# Mutating a minibinder against an AP2 domain-containing protein

The surface this binder covers is largely helical, with an adjoining strand and loops, and it mixes nonpolar side chains with lysines. It belongs to an AP2 domain-containing protein from Gammaproteobacteria. The binder has 64 residues, arranged as two helices joined by an acidic loop.

Target sequence: MYGISRIDDPFYYTFAWRVSLRRRGKTLVKNFPDKKHGGKGKALKLAKQYRDELVAKHPPITRSEVARKLQKNNKSGVSGVCRFASVYWLADGRQRKTWYWEAIWPTAPGQSETKRFSEKKFGKEGAFAMACHARELGLAKLKGVYWAAERGLLQA

Starting binder: HLSAEEVRRIRDMLIEEFMREVDEIFPEDEEEDVTEEQQREFGAQYYRMLARFKRRLRIVERAQ

Predicted complex (target, then binder):
Amino acid sequence: MYGISRIDDPFYYTFAWRVSLRRRGKTLVKNFPDKKHGGKGKALKLAKQYRDELVAKHPPITRSEVARKLQKNNKSGVSGVCRFASVYWLADGRQRKTWYWEAIWPTAPGQSETKRFSEKKFGKEGAFAMACHARELGLAKLKGVYWAAERGLLQA
Amino acid sequence: HLSAEEVRRIRDMLIEEFMREVDEIFPEDEEEDVTEEQQREFGAQYYRMLARFKRRLRIVERAQ
């Protein structure tokens, strides 16, 4: 379900539907507890109505907007290589969420280029490695990085 | 015999060509589910392209 997840927390005995959408760096969250809304089914119905209203007010971020956003928070610590989600809807209203790695590098003052590698096509590790290769090549083109002496730039 | 500047220019052209080839073979549009076999095939194709690119870079290096 697009933007809707189930909270089943037996430690706090919390049972709810959670609407969570990330738009332009903000996380929009609202919970719909089963007991408060007359049961699991009714709570889900209300969560879906809210999700639809929220999507109408805050359309999904474009690929261009995502590409301008530098996400450095990953275990690799590789600057300019970040993991993102692509969210889209199936014809029956179900949401699909796919992951990709994106490399970004500057090309001119105020300009940058990006390259994406789908985890679906290449696996998580493969997509990450390919993104790292693309970033190093992009930097080598722009900054005159020592391509012959740069370890890792041309990894097999 | 190529100068250092000529080597850099040719390298940058080869990098741009490689990046364009990746786009042509691996379009940005996400497809539906991909099998593990397909993932391996895409990976293998990418690394073959990378190997060809590296070979061409070595040729340019030797011309310096």

All structures and binding outcomes described here come from computation, not measurement. Each mutant is made from the best design so far, called the reference, and compared with it. The starting binder is the first reference.

## 1. R11W

Arg11, in the binder's first helix, hydrogen-bonds to the backbone of target Ala140 and rests against target Trp147. With tryptophan here, the model finds binding less likely, and the mutation is dropped. No reliable pose emerges, so contacts cannot explain the result, though the bulky ring may be hard to accommodate.

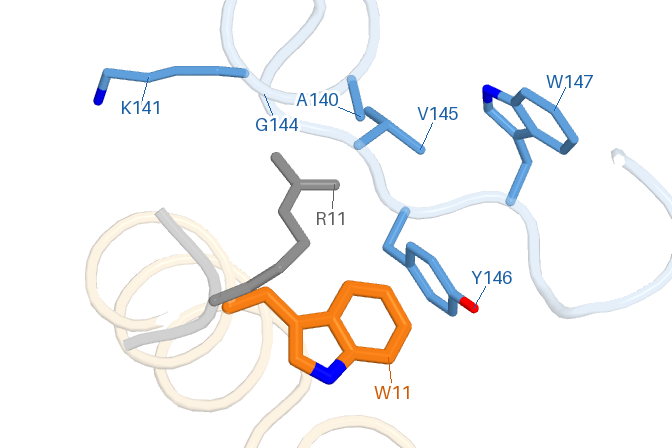
R11W, with the old side chain in gray, the new one in orange, and target residues including Ala140 and Trp147 in blue. Throughout, dashed lines are the polar contacts of just the one model drawn; the text counts only contacts that most of the models share.

## 2. D23L

Further along the same helix, Asp23 forms a salt bridge with target Lys115. The leucine mutant is less likely to bind, by the model, so aspartate stays. Its placement on the target is uncertain, but leucine cannot pair with a positive charge, which plausibly contributes to the loss.

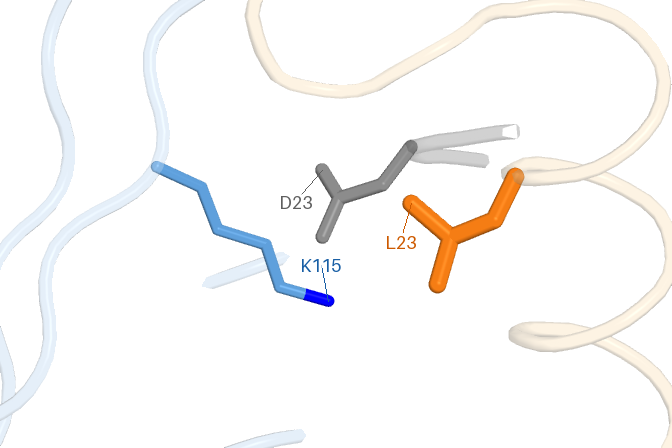
D23L beside target Lys115.

## 3. E16D

Binder Glu16, in the first helix, only grazes target Lys141. Shortening it to aspartate makes predicted binding far more likely, and this mutant becomes the reference.

Asp16 forms a salt bridge with Lys141. The pose shifts, bringing binder Tyr47 against target Met130 and taking binder Val34 off target Lys121. Since the charge is unchanged, the gain probably comes from where the shorter side chain holds its carboxylate.

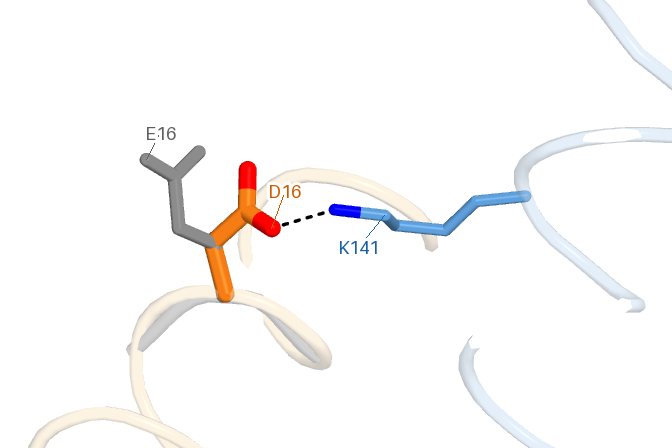
E16D beside target Lys141, with the old binder overlaid on the new pose.

## 4. V34E

Val34, in the binder's loop, lies against target Lys120. The model rates the glutamate mutant far less likely to bind, and it is set aside.

In a shifted pose, Glu34 touches target Lys120 and Lys121 and forms a salt bridge with the latter. These contacts do not explain the drop. One possibility is that another negative charge unsettles an already acidic loop.

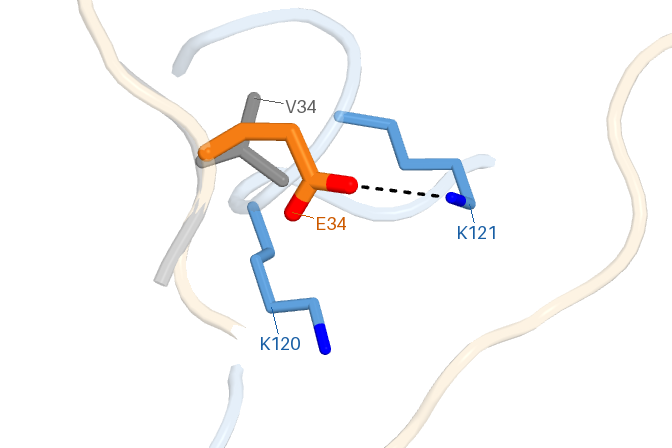
V34E near target Lys120 and Lys121, with the old binder overlaid on the new pose.

## 5. E24Y

Glu24, in the binder's first helix, has no lasting contact with the target. Tyrosine leaves the modelled chance of binding about the same, and the reference stands. Although the pose shifts, the ring finds no steady partner either, which probably explains the indifference.

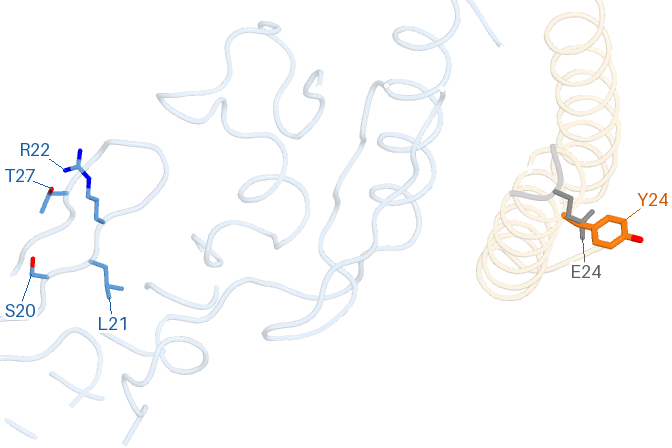
E24Y with target Ser20, Leu21, Arg22 and Thr27.

## 6. D23E

In the reference, binder Asp23 lies against target Lys115 and pairs with its charge. Lengthening it to glutamate makes binding less likely in the model, so Asp23 remains.

The salt bridge survives, but the close packing against Lys115 goes. As the pose shifts, binder Met19 and Tyr47 lose target Leu137 and Met130, respectively, while binder Val34 regains target Lys121. The longer side chain may hold its bridge at the expense of the fit elsewhere.

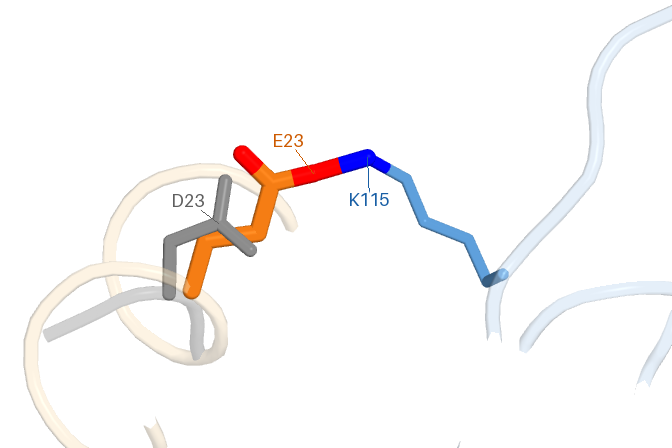
D23E beside target Lys115, with the old binder overlaid on the new pose.

## 7. R20V

Binder Arg20 sits in the first helix without steadily touching the target. By the model, the valine mutant is about as likely to bind, and it is not carried forward. The pose moves, but Val20 also lacks a steady contact, suggesting that this side chain contributes little.

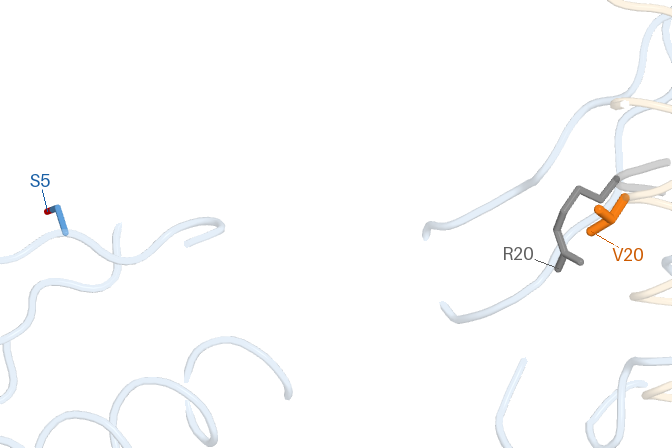
R20V with target Ser5.

## 8. D29E

Asp29, in the binder's loop, has no consistent partner on the target. Swapping it for glutamate makes little difference to predicted binding, so the reference holds. The pose shifts and Glu29 remains unpaired. Length presumably matters little when an acid has nothing to reach.

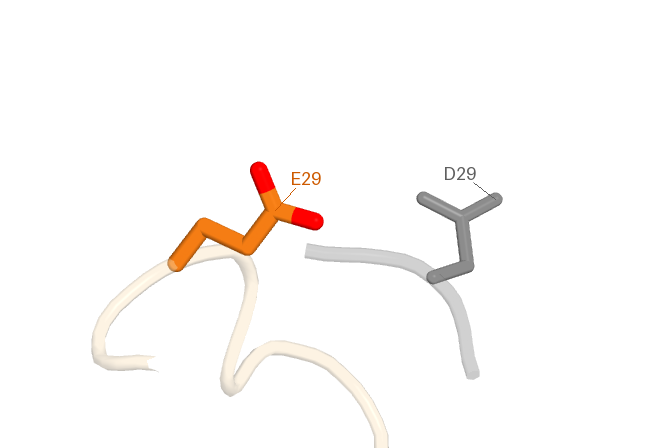
D29E, with the old binder overlaid on the new pose and no target residue near enough to draw.

## 9. G43L

Gly43, in the binder's second helix, makes only glancing contact with target Phe122 and Met130. With leucine, the design is more likely to bind, by the model, and G43L joins E16D in the reference.

Leu43 settles against target Phe122 and Gly126, probably filling space that glycine leaves empty. In the shifted pose, binder Tyr47 moves from target Met130 to His133, and binder Leu50 from target His133 to Leu153. Binder Val34 gains target Lys121, while binder Met19 loses target Leu137.

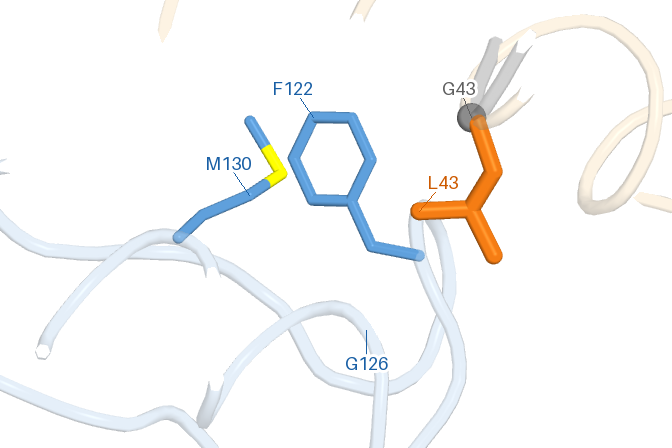
G43L among target Phe122, Gly126 and Met130, with the old binder overlaid on the new pose.

## 10. D16Y

Binder Asp16 holds the salt bridge to target Lys141. Modelled binding becomes far less likely with tyrosine, and aspartate is retained.

Tyr16 makes no steady contact, and binder Asp12 also comes away from Lys141. Binder Gln39 loses a hydrogen bond to the backbone of target Glu119, and binder Leu50 leaves target Leu153. Together with E16D, this suggests that a well-placed charge here anchors the helix.

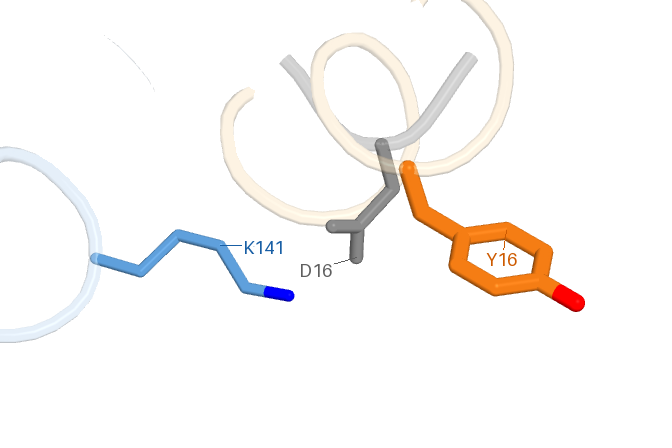
D16Y beside target Lys141.

## 11. V22H

Val22, in the binder's first helix, lightly brushes target Phe117 and Met130. The model judges the histidine mutant far less likely to bind, so valine stays.

His22 does rest against Phe117, but binder Leu43 and Tyr47 lose target Gly126 and His133, respectively. Binder Leu50 picks up His133, and binder Val34 trades target Lys121 for Lys120. A larger, polar ring probably suits this nonpolar patch poorly and disturbs the neighboring helix.

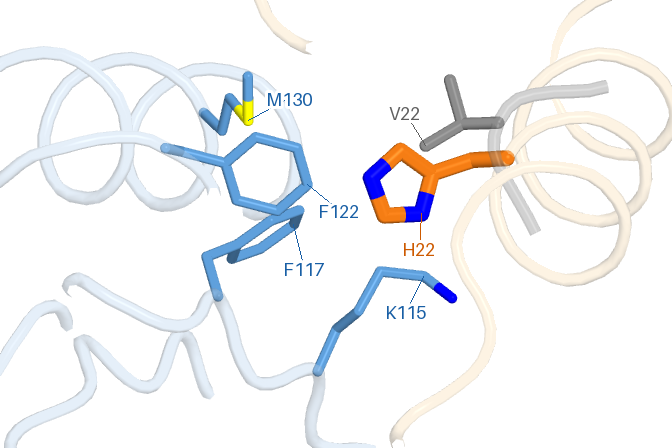
V22H among target Lys115, Phe117, Phe122 and Met130.

## 12. F42R

Phe42, in the binder's second helix, leans on target Lys121 and Phe122. Arginine leaves the predicted likelihood of binding roughly level, and the reference is unchanged. Arg42 keeps only the Phe122 contact, and binder Leu50 and Lys54 lose target Leu153. The hydrocarbon stretch of arginine may stand in adequately for the ring.

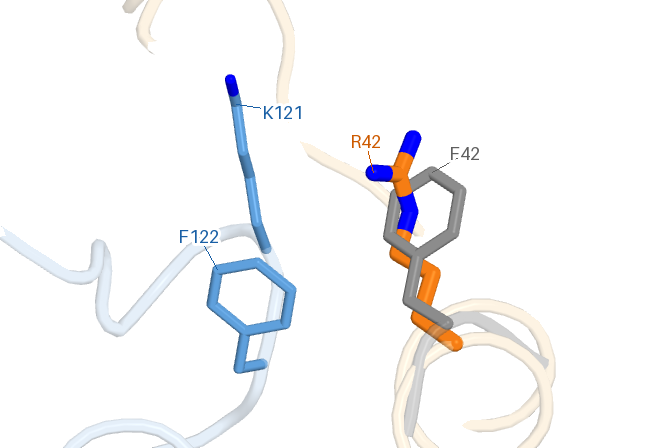
F42R beside target Lys121 and Phe122.

## 13. F42W

Tryptophan now replaces the same Phe42, enlarging the ring that meets target Lys121 and Phe122. The model sees binding as about equally likely, so phenylalanine remains.

Trp42 keeps both contacts. Binder Gln39 replaces binder Val34 against target Lys121. Binder Leu50 and Lys54 leave target Leu153, and Lys54 instead touches target Leu154 and hydrogen-bonds to its backbone. These exchanges appear to balance out.

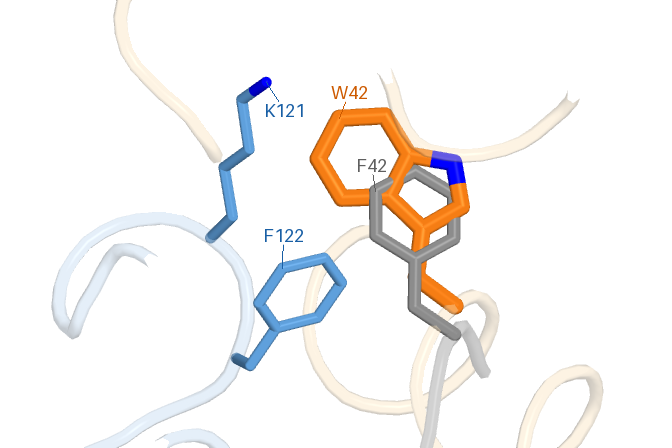
F42W beside target Lys121 and Phe122.

## 14. R11Q

Binder Arg11 still donates a hydrogen bond to the backbone of target Ala140. The glutamine mutant is about as likely to bind, by the model, and is not adopted.

Gln11 merely skims target Tyr146, and binder Val34 loses target Lys121. The hydrogen bond thus seems dispensable. R11W may have suffered from its bulk, although it was made in an earlier reference.

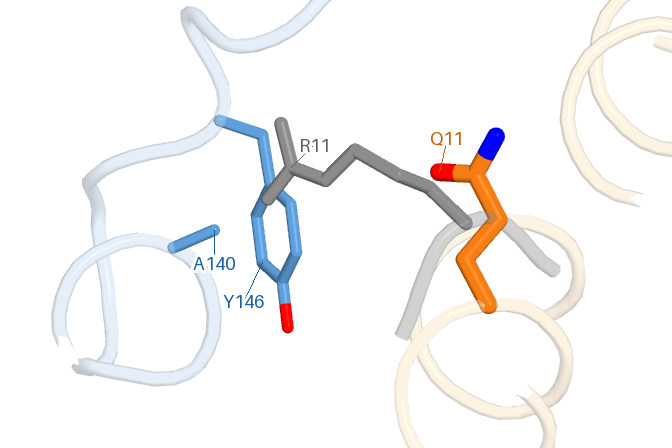
R11Q near target Ala140 and Tyr146.

## 15. L43M

Binder Leu43 sits against target Phe122 and Gly126. Predicted binding is essentially unchanged with methionine, and leucine stays. Met43 keeps both contacts and also reaches target Met130. Either nonpolar side chain seems to fill the space well enough.

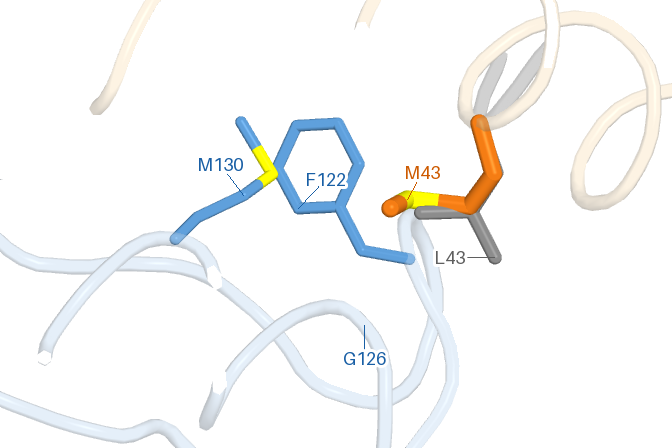
L43M among target Phe122, Gly126 and Met130.

## 16. F42Q

This mutation puts a polar amide where binder Phe42 meets target Lys121 and Phe122. In the model, the chance of binding stays about the same, and the reference is kept.

Gln42 retains only Phe122, while binder Lys54 gains a hydrogen bond to the backbone of target Leu153. Every residue tried here reaches Phe122, and an aromatic ring appears unnecessary.

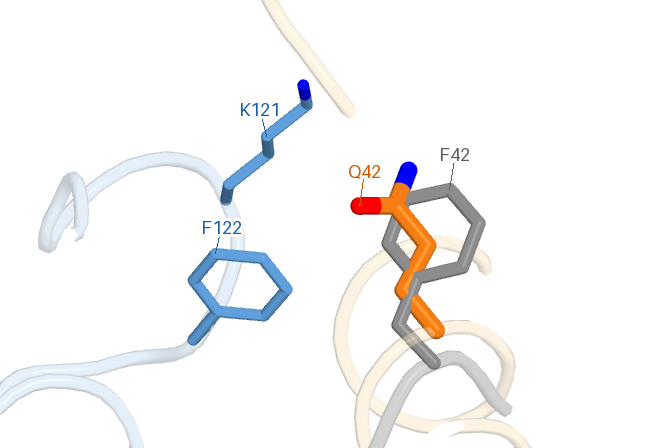
F42Q beside target Lys121 and Phe122.

## 17. F26L

Phe26, at the end of the binder's first helix, contacts target Phe122. Leucine makes the design more likely to bind, by the model, and F26L enters the reference.

Leu26 touches both target Phe117 and Phe122. Binder Met19 regains target Leu137, binder Val22 closes on Phe117, and the backbone of binder Ile25 hydrogen-bonds to target Lys121. Binder Asp33 loses a salt bridge to target Lys120, and binder Leu50 leaves target Leu153. The smaller side chain probably lets the first helix sit more snugly.

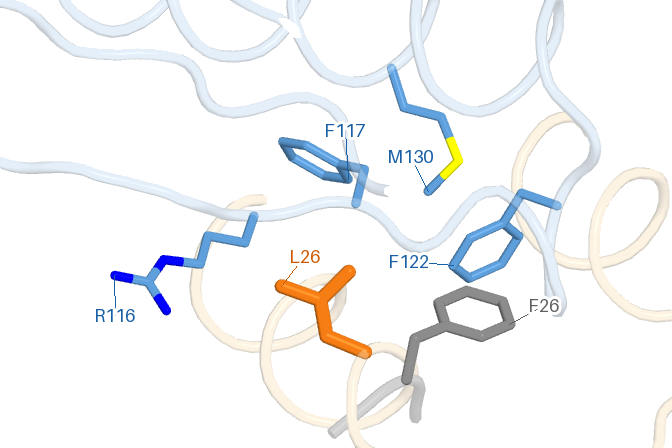
F26L near target Phe117, Phe122 and Met130, with the old binder overlaid on the new pose.

## 18. L57V

Leu57, late in the binder's second helix, makes no sustained target contact. Valine leaves the modelled likelihood of binding much as it was, so the reference stands. Val57 just brushes target Leu154, apparently too lightly to matter.

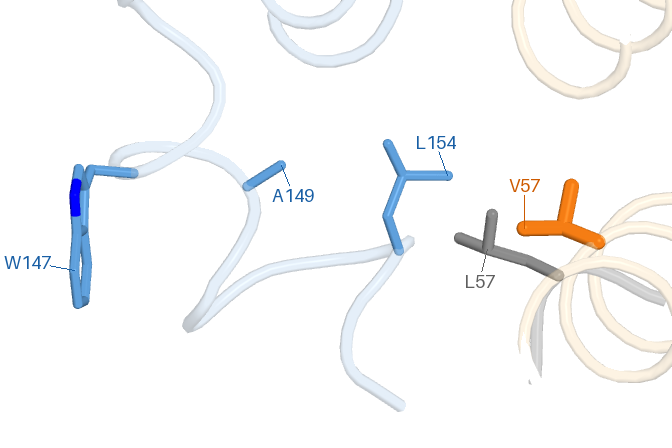
L57V near target Trp147, Ala149 and Leu154.

## The resulting design

The best design of the series is E16D+G43L+F26L. By the model, it is far more likely to bind than the starting binder, and its interface is predicted with confidence.

Final binder: HLSAEEVRRIRDMLIDEFMREVDEILPEDEEEDVTEEQQREFLAQYYRMLARFKRRLRIVERAQ

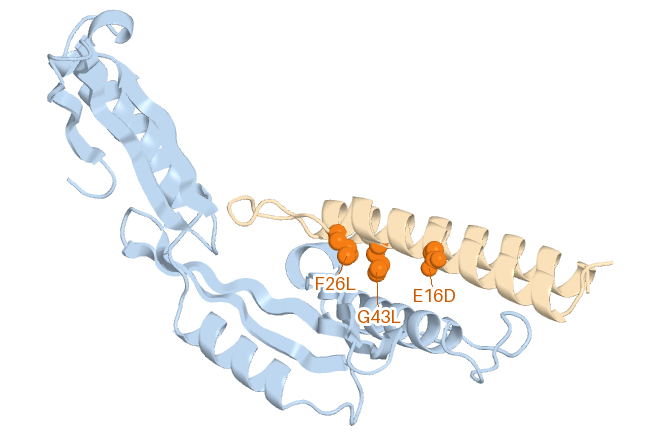
The whole final complex, with the target in pale blue, the binder in pale orange and the side chains that differ from the start as orange spheres.

## What this target wants from a binder

The predictions favor a nonpolar center flanked by short acidic side chains. Binder Asp16 pairs with target Lys141, and binder Asp23 with target Lys115. At both positions aspartate outperforms glutamate and the uncharged replacement tried, so length seems to count along with charge.

In the center, the model prefers medium-sized nonpolar residues on the binder: valine at 22 against target Phe117, leucine at 26 against target Phe117 and Phe122, and leucine or methionine at 43 over target Gly126.

Other modelled contacts were not tested by mutation. Binder Ile15, Phe18, Met19 and Phe53 surround target Leu137, binder Tyr46 and Tyr47 meet target His133, and the binder's loop makes polar contacts with target Arg96 and Lys120. Binder positions 20, 24, 29, 42 and 57 tolerate the substitutions tried, and position 11 accepts glutamine.

Besides replacing either Asp16 or Asp23, the changes the predictions disfavor are tryptophan at binder position 11, histidine at 22 and glutamate at 34. The last two each gain a local contact while making predicted binding far less likely, so a new contact is best judged by how the whole design fares.